Tuning a minibinder for a DUF7793 protein

The target is a DUF7793 domain-containing protein from Imperialibacter.

Target sequence: MIENQYIKIWVEDNIMFGYYKVDEVSLEVANHMITTRVEACGEKTYPFLGDVSSVKTITKDARSAFAEGEGIKNMNACALVVGSPVNRLLGNFFLSVSKPTIPTRLFTSQEDALSWLSTFKKEKVD

Starting binder: MKYTPEEKAQIRKKAAKAVRFMRKAKSAYKRYKAAGDEKNAEKVKKLFYDFAEEYMDLLRKLKQ

The two are predicted to dock like this:
Amino acid sequence: MIENQYIKIWVEDNIMFGYYKVDEVSLEVANHMITTRVEACGEKTYPFLGDVSSVKTITKDARSAFAEGEGIKNMNACALVVGSPVNRLLGNFFLSVSKPTIPTRLFTSQEDALSWLSTFKKEKVD
Amino acid sequence: MKYTPEEKAQIRKKAAKAVRFMRKAKSAYKRYKAAGDEKNAEKVKKLFYDFAEEYMDLLRKLKQ
Repeated sequence: MIENQYIKIWVEDNIMFGYYKVDEVSLEVANHMITTRVEACGEKTYPFLGDVSSVKTITKDARSAFAEGEGIKNMNACALVVGSPVNRLLGNFFLSVSKPTIPTRLFTSQEDALSWLSTFKKEKVD
Repeated sequence: MKYTPEEKAQIRKKAAKAVRFMRKAKSAYKRYKAAGDEKNAEKVKKLFYDFAEEYMDLLRKLKQ
């Protein structure tokens, strides 16, 4: 588990979880969050559940940073749990026009997000 | 810089209006894309994000 002032990251059952601790995500904040997530992944790739239910606003450049490059590094699927209808509207439109290179979906419940992500898990090799 | 309860109510009305325009722009985008009208699809895509930014600016005012 890694935690800073912006995000809490942990792995459970071969899924990486991120709880976003801020209500506004600027580019500076997004870069810190992305760096933290990529560091937590090490050499592995995980399905990612991002709990963004506390996030109320996100800047244009922060949205771009999450959508490509380092923002999706070491991530084979992304489920985002959103807290407001407007953020769901914004996110779904963004996904429909930008068409991310990995499977990406928005959810309003963690249970539905986990159910969807389970199809992208890889069994641990012990 | 603080807002009165009446000013906050007006800010909330403007935010709701911005959301209604976001939904209209999304609908228009879908229609223009289906019609192959890329020029107008791009215009309403820009409008969608302009209204989204307006919405977020209005939310920031409510936190002050």

Every structure and outcome here is computed, and none has been confirmed by experiment.

The first mutant is Y49L, on the binder's second helix, where the tyrosine rests against the target's L90 and F93. Compared with the starting design, it produces far looser predicted binding. The model cannot place this binder with confidence, which suggests that leucine is a poor stand-in for a broad aromatic ring here.

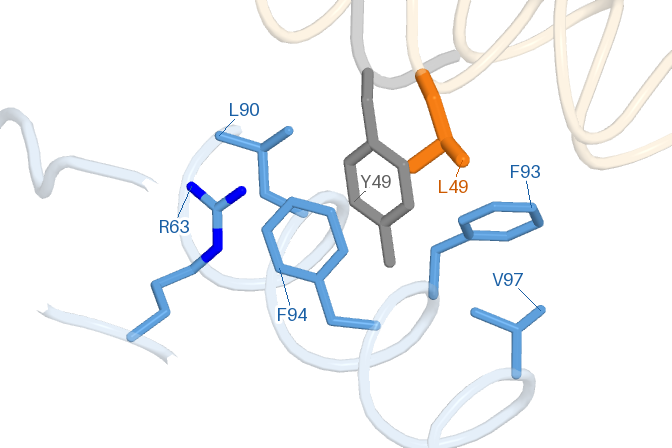
Y49L near the target's L90 and F93, with the old side chain in gray, the new one in orange and target residues in blue. Throughout, dashed lines are the polar contacts of just the one model drawn; the discussion ignores those that don't recur across predictions.

L59I/R60E changes two neighbors on that helix: L59 touches the target's T57, and R60 forms a salt bridge with its E24. When it comes to this pair, predicted binding gets much worse. No reliable placement emerges. Putting an acid opposite E24 is a plausible cause, but the isoleucine could also contribute.

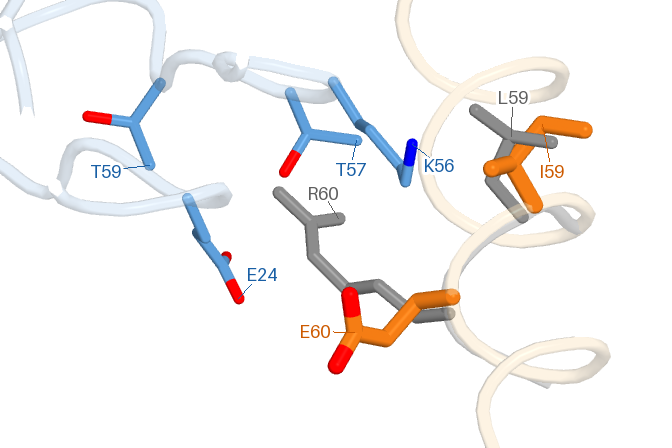
L59I/R60E overlaid on the earlier pose, near the target's E24 and T57.

Let's talk about V19I, on the first helix, where the valine meets the target's V86. It badly hurts predicted binding. Isoleucine still touches V86, so the contacts don't explain the drop.

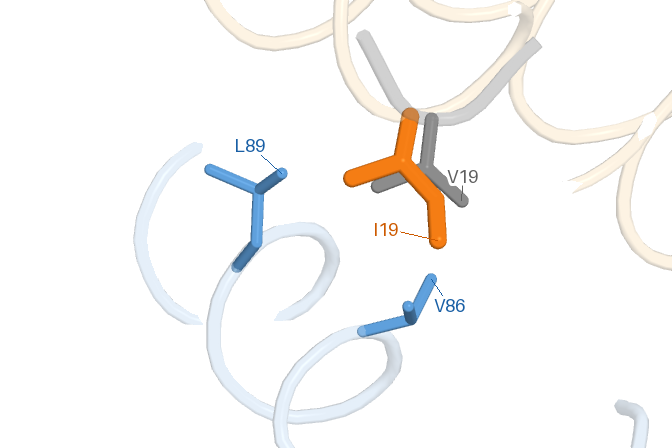
V19I beside the target's V86 and L89.

F48W replaces a second-helix ring that lies against the target's L89, L90 and F93. The modelled interaction loses a great deal of strength against the running best. The binder docks differently, and the tryptophan finds no lasting contact. Its double ring may be too large for this hydrophobic patch.

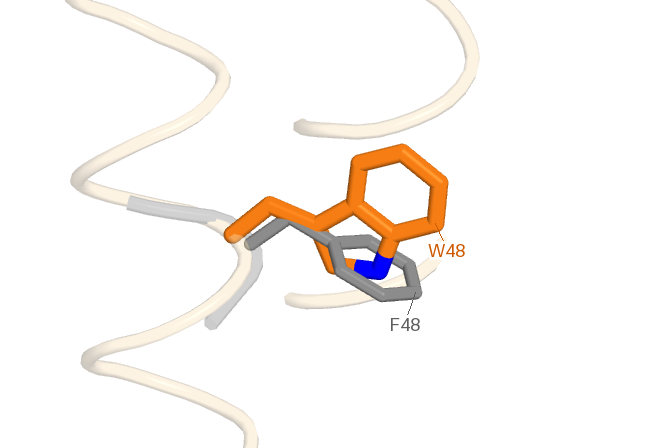
F48W, with the old binder overlaid on the new pose.

F48Y/L59Y puts tyrosine in place of both that ring and the leucine touching the target's T57. Relative to the running best, it makes the predicted interaction much weaker. The binder's position becomes uncertain. A hydroxyl among greasy side chains at 48, or extra bulk at 59, could be responsible.

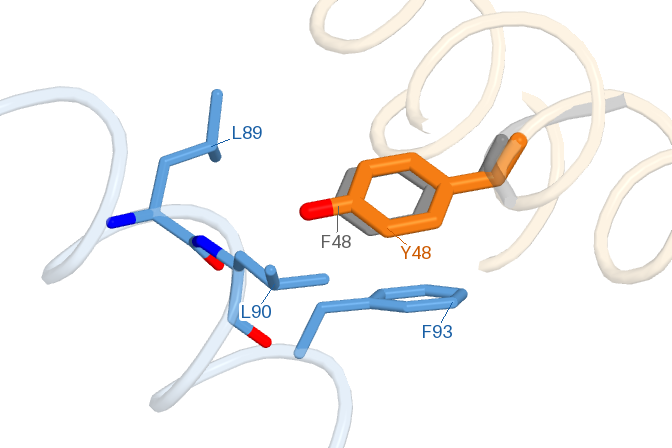
F48Y overlaid on the earlier pose, near the target's L89, L90 and F93.

K30Y/M56Q alters both helices. K30 has no consistent contact, while M56 leans on the target's loop residues T57 and I58. This mutant produces tighter predicted binding and becomes the running best. Y30 hydrogen-bonds to the target's S96, and Q56 stays against T57 while hydrogen-bonding to the I58 backbone. Elsewhere, the binder's K26 gains contact with L89, and its E53 loses a salt bridge to R63. Loops often leave backbone groups free for an amide like glutamine's, though this mutant cannot separate the two substitutions.

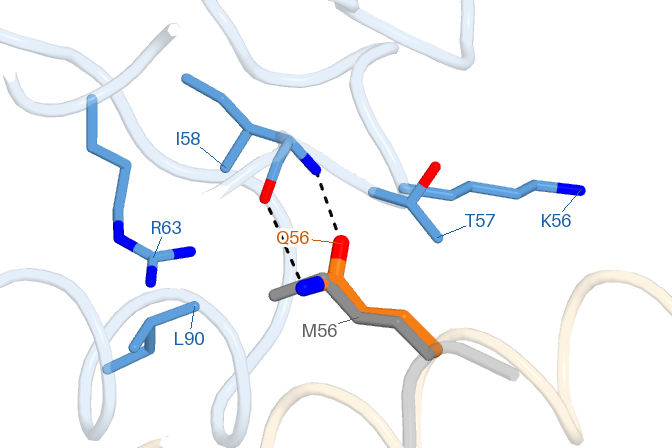
M56Q beside the target's T57 and I58.

Now for K26Q, where the first-helix lysine lies along the target's L89 and F93. Predicted binding stays about where it was. Glutamine keeps F93 and gives up L89, suggesting that neither the positive charge nor the L89 contact matters much here.

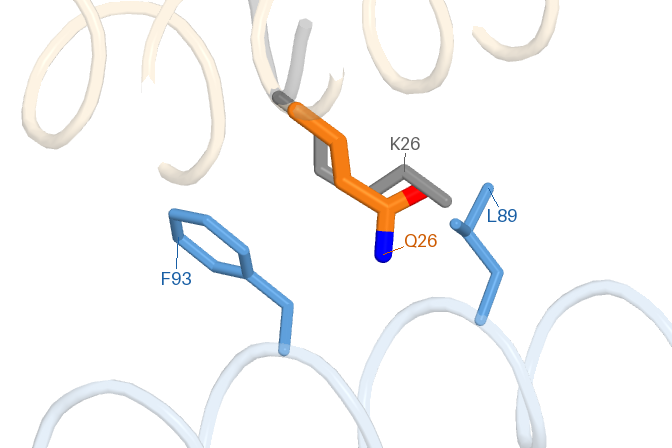
K26Q near the target's L89 and F93.

Consider V19K, which returns to the valine against the target's V86. It severely hurts predicted binding. The binder shifts to another pose, with no stable contact for the lysine. A long, charged side chain probably suits this nonpolar spot poorly, and since isoleucine also fares badly, the fit may be quite specific to valine.

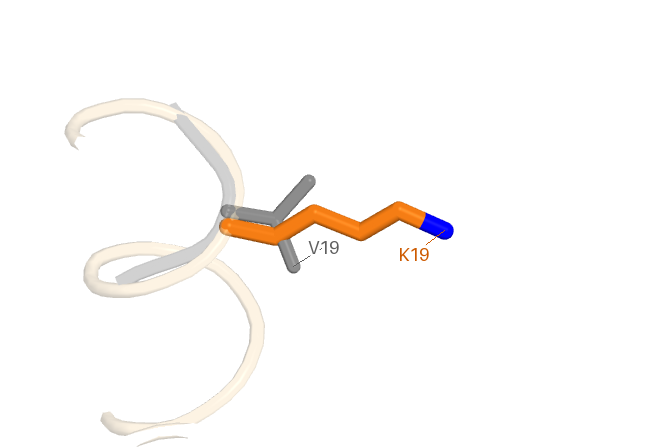
V19K, with the old binder overlaid on the new pose.

M22Y swaps a first-helix methionine that touches the target's V86 and L89. The predicted interaction loses much of its strength, and the model settles on no trustworthy arrangement. A flexible methionine can probably mold itself to these side chains in a way a rigid ring cannot.

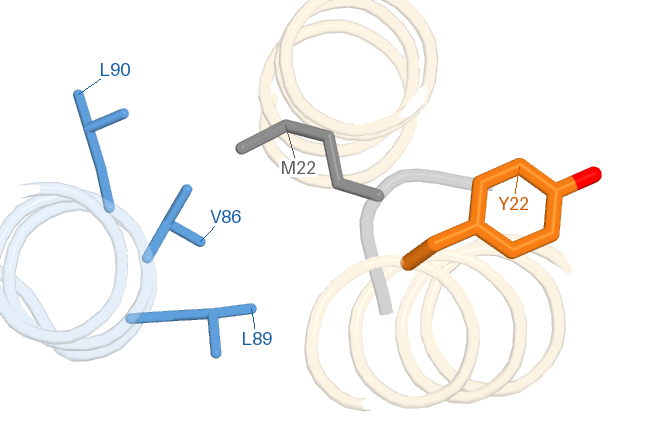
M22Y near the target's V86, L89 and L90.

Y29G/Y49H replaces two tyrosines: Y29 contacts the target's F93 and V97, and Y49 now contacts its R63, L90 and F93. Relative to the running best, the modelled interaction is far weaker. The binder sits differently, and neither new residue holds a contact. Glycine removes a side chain and can destabilize a helix, while histidine is smaller and more polar than tyrosine, so either could be at fault.

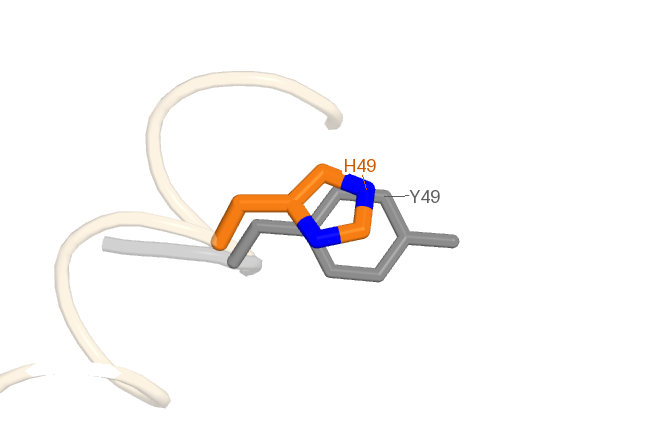
Y49H, with the old binder overlaid on the new pose.

Y30I replaces the tyrosine that hydrogen-bonds to the target's S96. Compared with the running best, it produces roughly equivalent predicted binding. Isoleucine makes no regular contact, and the binder's K26 loses L89. The S96 bond therefore looks dispensable, pointing to Q56 as the likelier source of the earlier gain. Y30 stays in the running best.

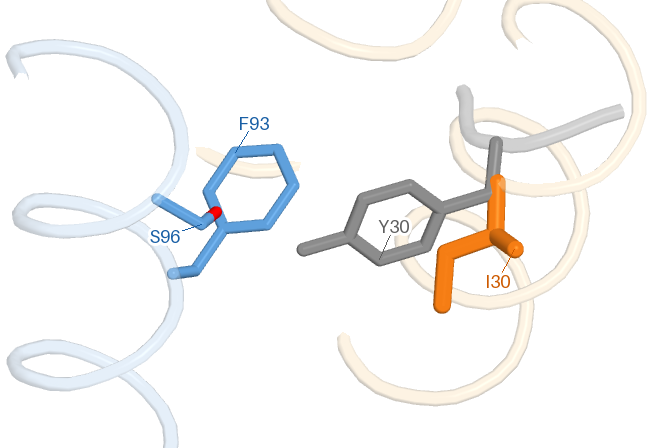
Y30I near the target's F93 and S96.

Y49F removes just the hydroxyl from the ring that touches the target's R63, L90 and F93. With this substitution, predicted binding gets better, and the mutant becomes the running best. Phenylalanine lets go of R63, keeps L90 and F93, and reaches F94 and V97, while the binder's K26 loses L89. A wholly nonpolar ring seems to settle further into this hydrophobic surface. Given the leucine result, aromatic size and shape probably matter too.

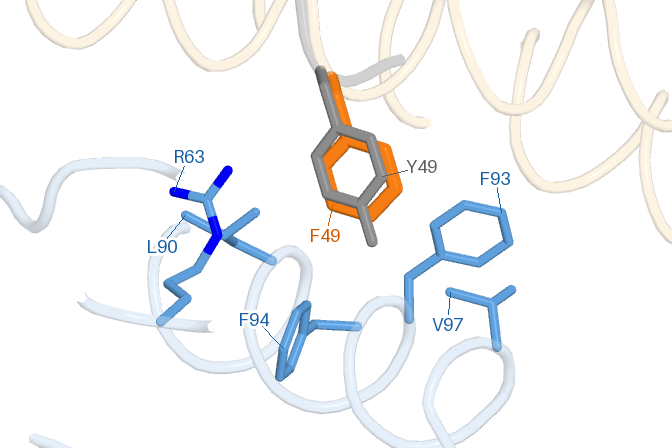
Y49F among the target's R63, L90, F93, F94 and V97.

Let's turn to Y30K, which restores the original lysine where tyrosine now touches the target's F93 and hydrogen-bonds to S96. It doesn't appreciably change predicted binding. Lysine keeps neither contact, further evidence that position 30 adds little.

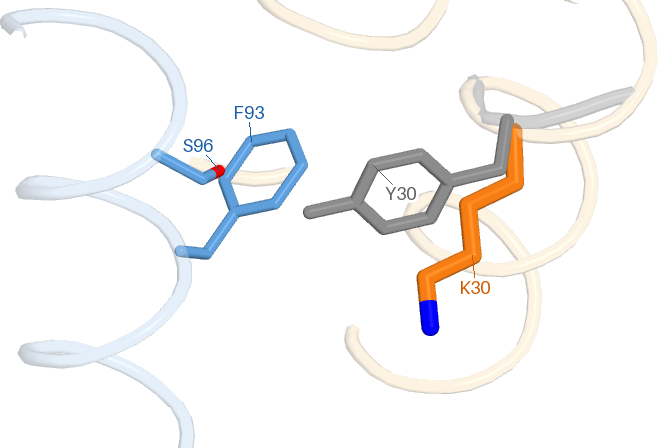
Y30K near the target's F93 and S96.

Y29A/E53D shortens two binder residues: Y29 lies against the target's F93 and V97, and E53 once again forms a salt bridge with its R63. The predicted interaction loses strength against the running best. Alanine keeps F93 but loses V97, while aspartate preserves the bridge. The binder's Y30 also loses its bond to S96, and its K33 comes near the target's like-charged K99. Reduced hydrophobic coverage and charge repulsion may both contribute, though E53D cannot be cleared.

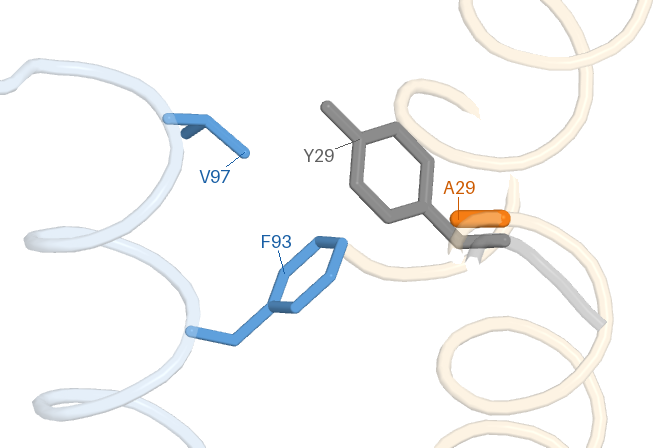
Y29A near the target's F93 and V97.

M22W revisits the methionine, which now touches the target's V86, L89 and L90. Relative to the running best, it makes the predicted interaction far weaker. As with tyrosine, the model cannot dock the binder convincingly, reinforcing the idea that this site has no room for a bulky ring.

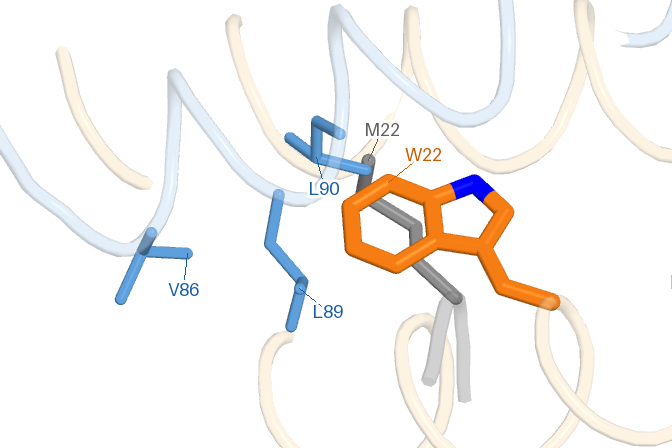
M22W near the target's V86, L89 and L90.

F49Y/E53D returns the hydroxyl to the ring touching the target's L90, F93, F94 and V97, and shortens the acid paired with its R63. The pair produces much looser predicted binding. Tyrosine loses F94 and V97, aspartate has no dependable partner, and the binder's Y30 slips off F93. Undoing Y49F probably explains part of the drop, and the lost salt bridge may add to it.

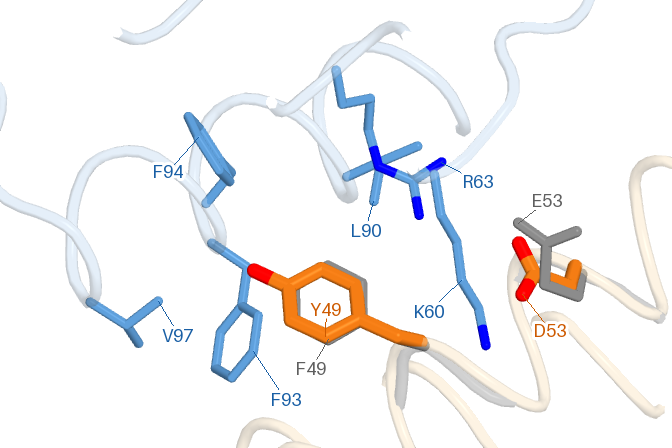
F49Y/E53D near the target's R63, L90, F93, F94 and V97.

As for I11L, which changes a first-helix residue with no persistent target contact, predicted binding stays essentially where it was. Leucine also stays off the target, as one might expect for a conservative swap outside the interface.

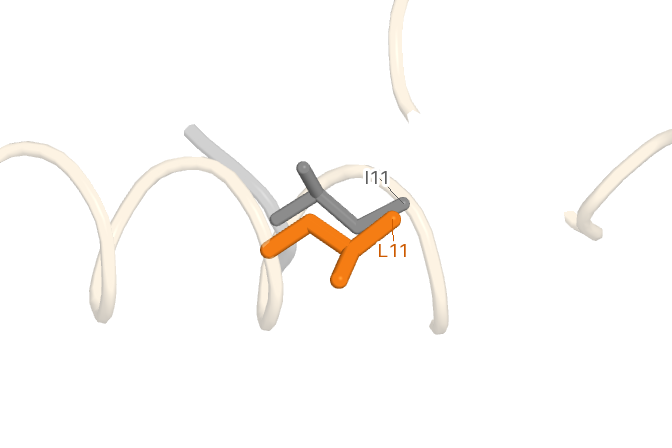
The binder's I11L substitution.

Take K26R/Y29F, where K26 touches the target's F93 and Y29 touches both F93 and V97. It makes no real difference to predicted binding. Arginine adds L89, and phenylalanine keeps the tyrosine's contacts. The hydroxyl at 29 appears unnecessary, although the two substitutions could mask each other.

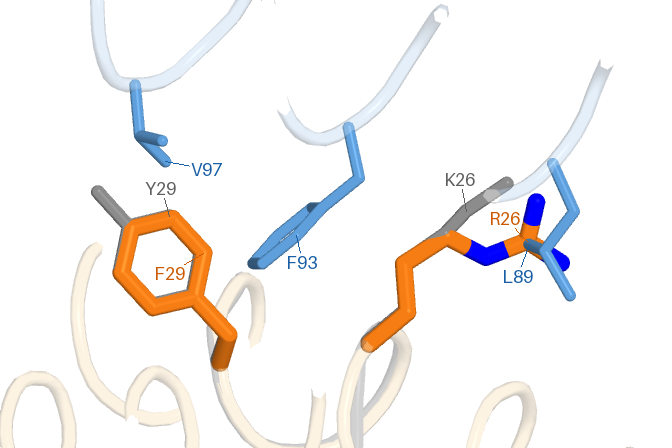
K26R/Y29F near the target's L89, F93 and V97.

Q56R/L59K changes two binder residues that meet the target's T57, with Q56 also hydrogen-bonding to the I58 backbone. The modelled interaction loses a great deal of strength against the running best. The binder adopts another pose, and neither new residue keeps hold of the target. Both add positive charge near a stretch already carrying the target's K56, K60 and R63, so repulsion may compound the lost contacts.

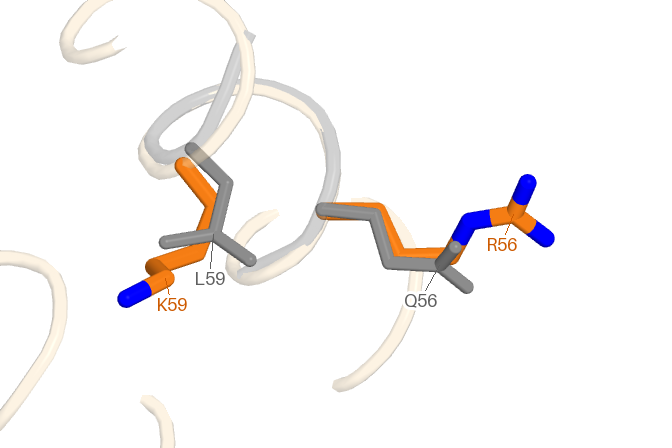
Q56R/L59K, with the old binder overlaid on the new pose.

The best design overall is K30Y/Y49F/M56Q. It has a confidently modelled interface and is predicted to bind far better than the starting design.

Final binder: MKYTPEEKAQIRKKAAKAVRFMRKAKSAYYRYKAAGDEKNAEKVKKLFFDFAEEYQDLLRKLKQ

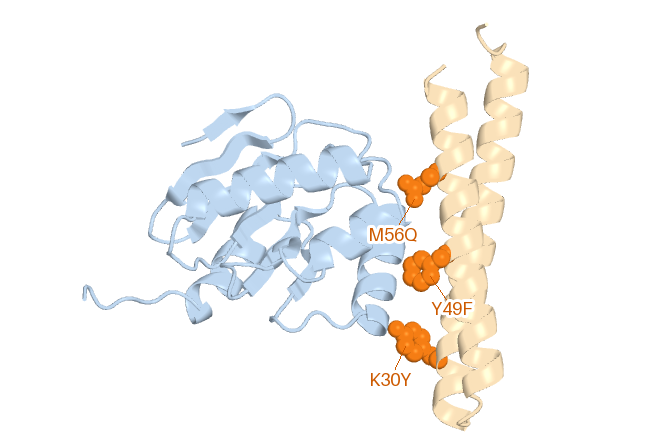
The final complex, with the target in pale blue, the binder in pale orange and side chains that differ from the start as orange spheres.

The predictions favor a binder that closely covers the target's hydrophobic helical surface of V86, L89, L90, F93, F94 and V97. On the binder, that means valine at 19, flexible methionine at 22, and phenylalanine at both 48 and 49. A ring at 29, either tyrosine or phenylalanine, also appears useful. The model disfavors isoleucine or lysine at 19, bulky aromatics at 22, tryptophan at 48, and leucine or tyrosine in place of F49.

Beside that patch, the predictions favor glutamine at binder position 56 to meet the I58 backbone, leucine at 59 against T57, and glutamate at 53 opposite R63, although these preferences come from paired substitutions. With the same caveat, it seems best to keep the binder's R60, which starts out paired with the target's E24, and to avoid adding positive charge at 56 and 59 together. Binder positions 11, 26 and 30 tolerate the substitutions tried and look like the places with the most freedom.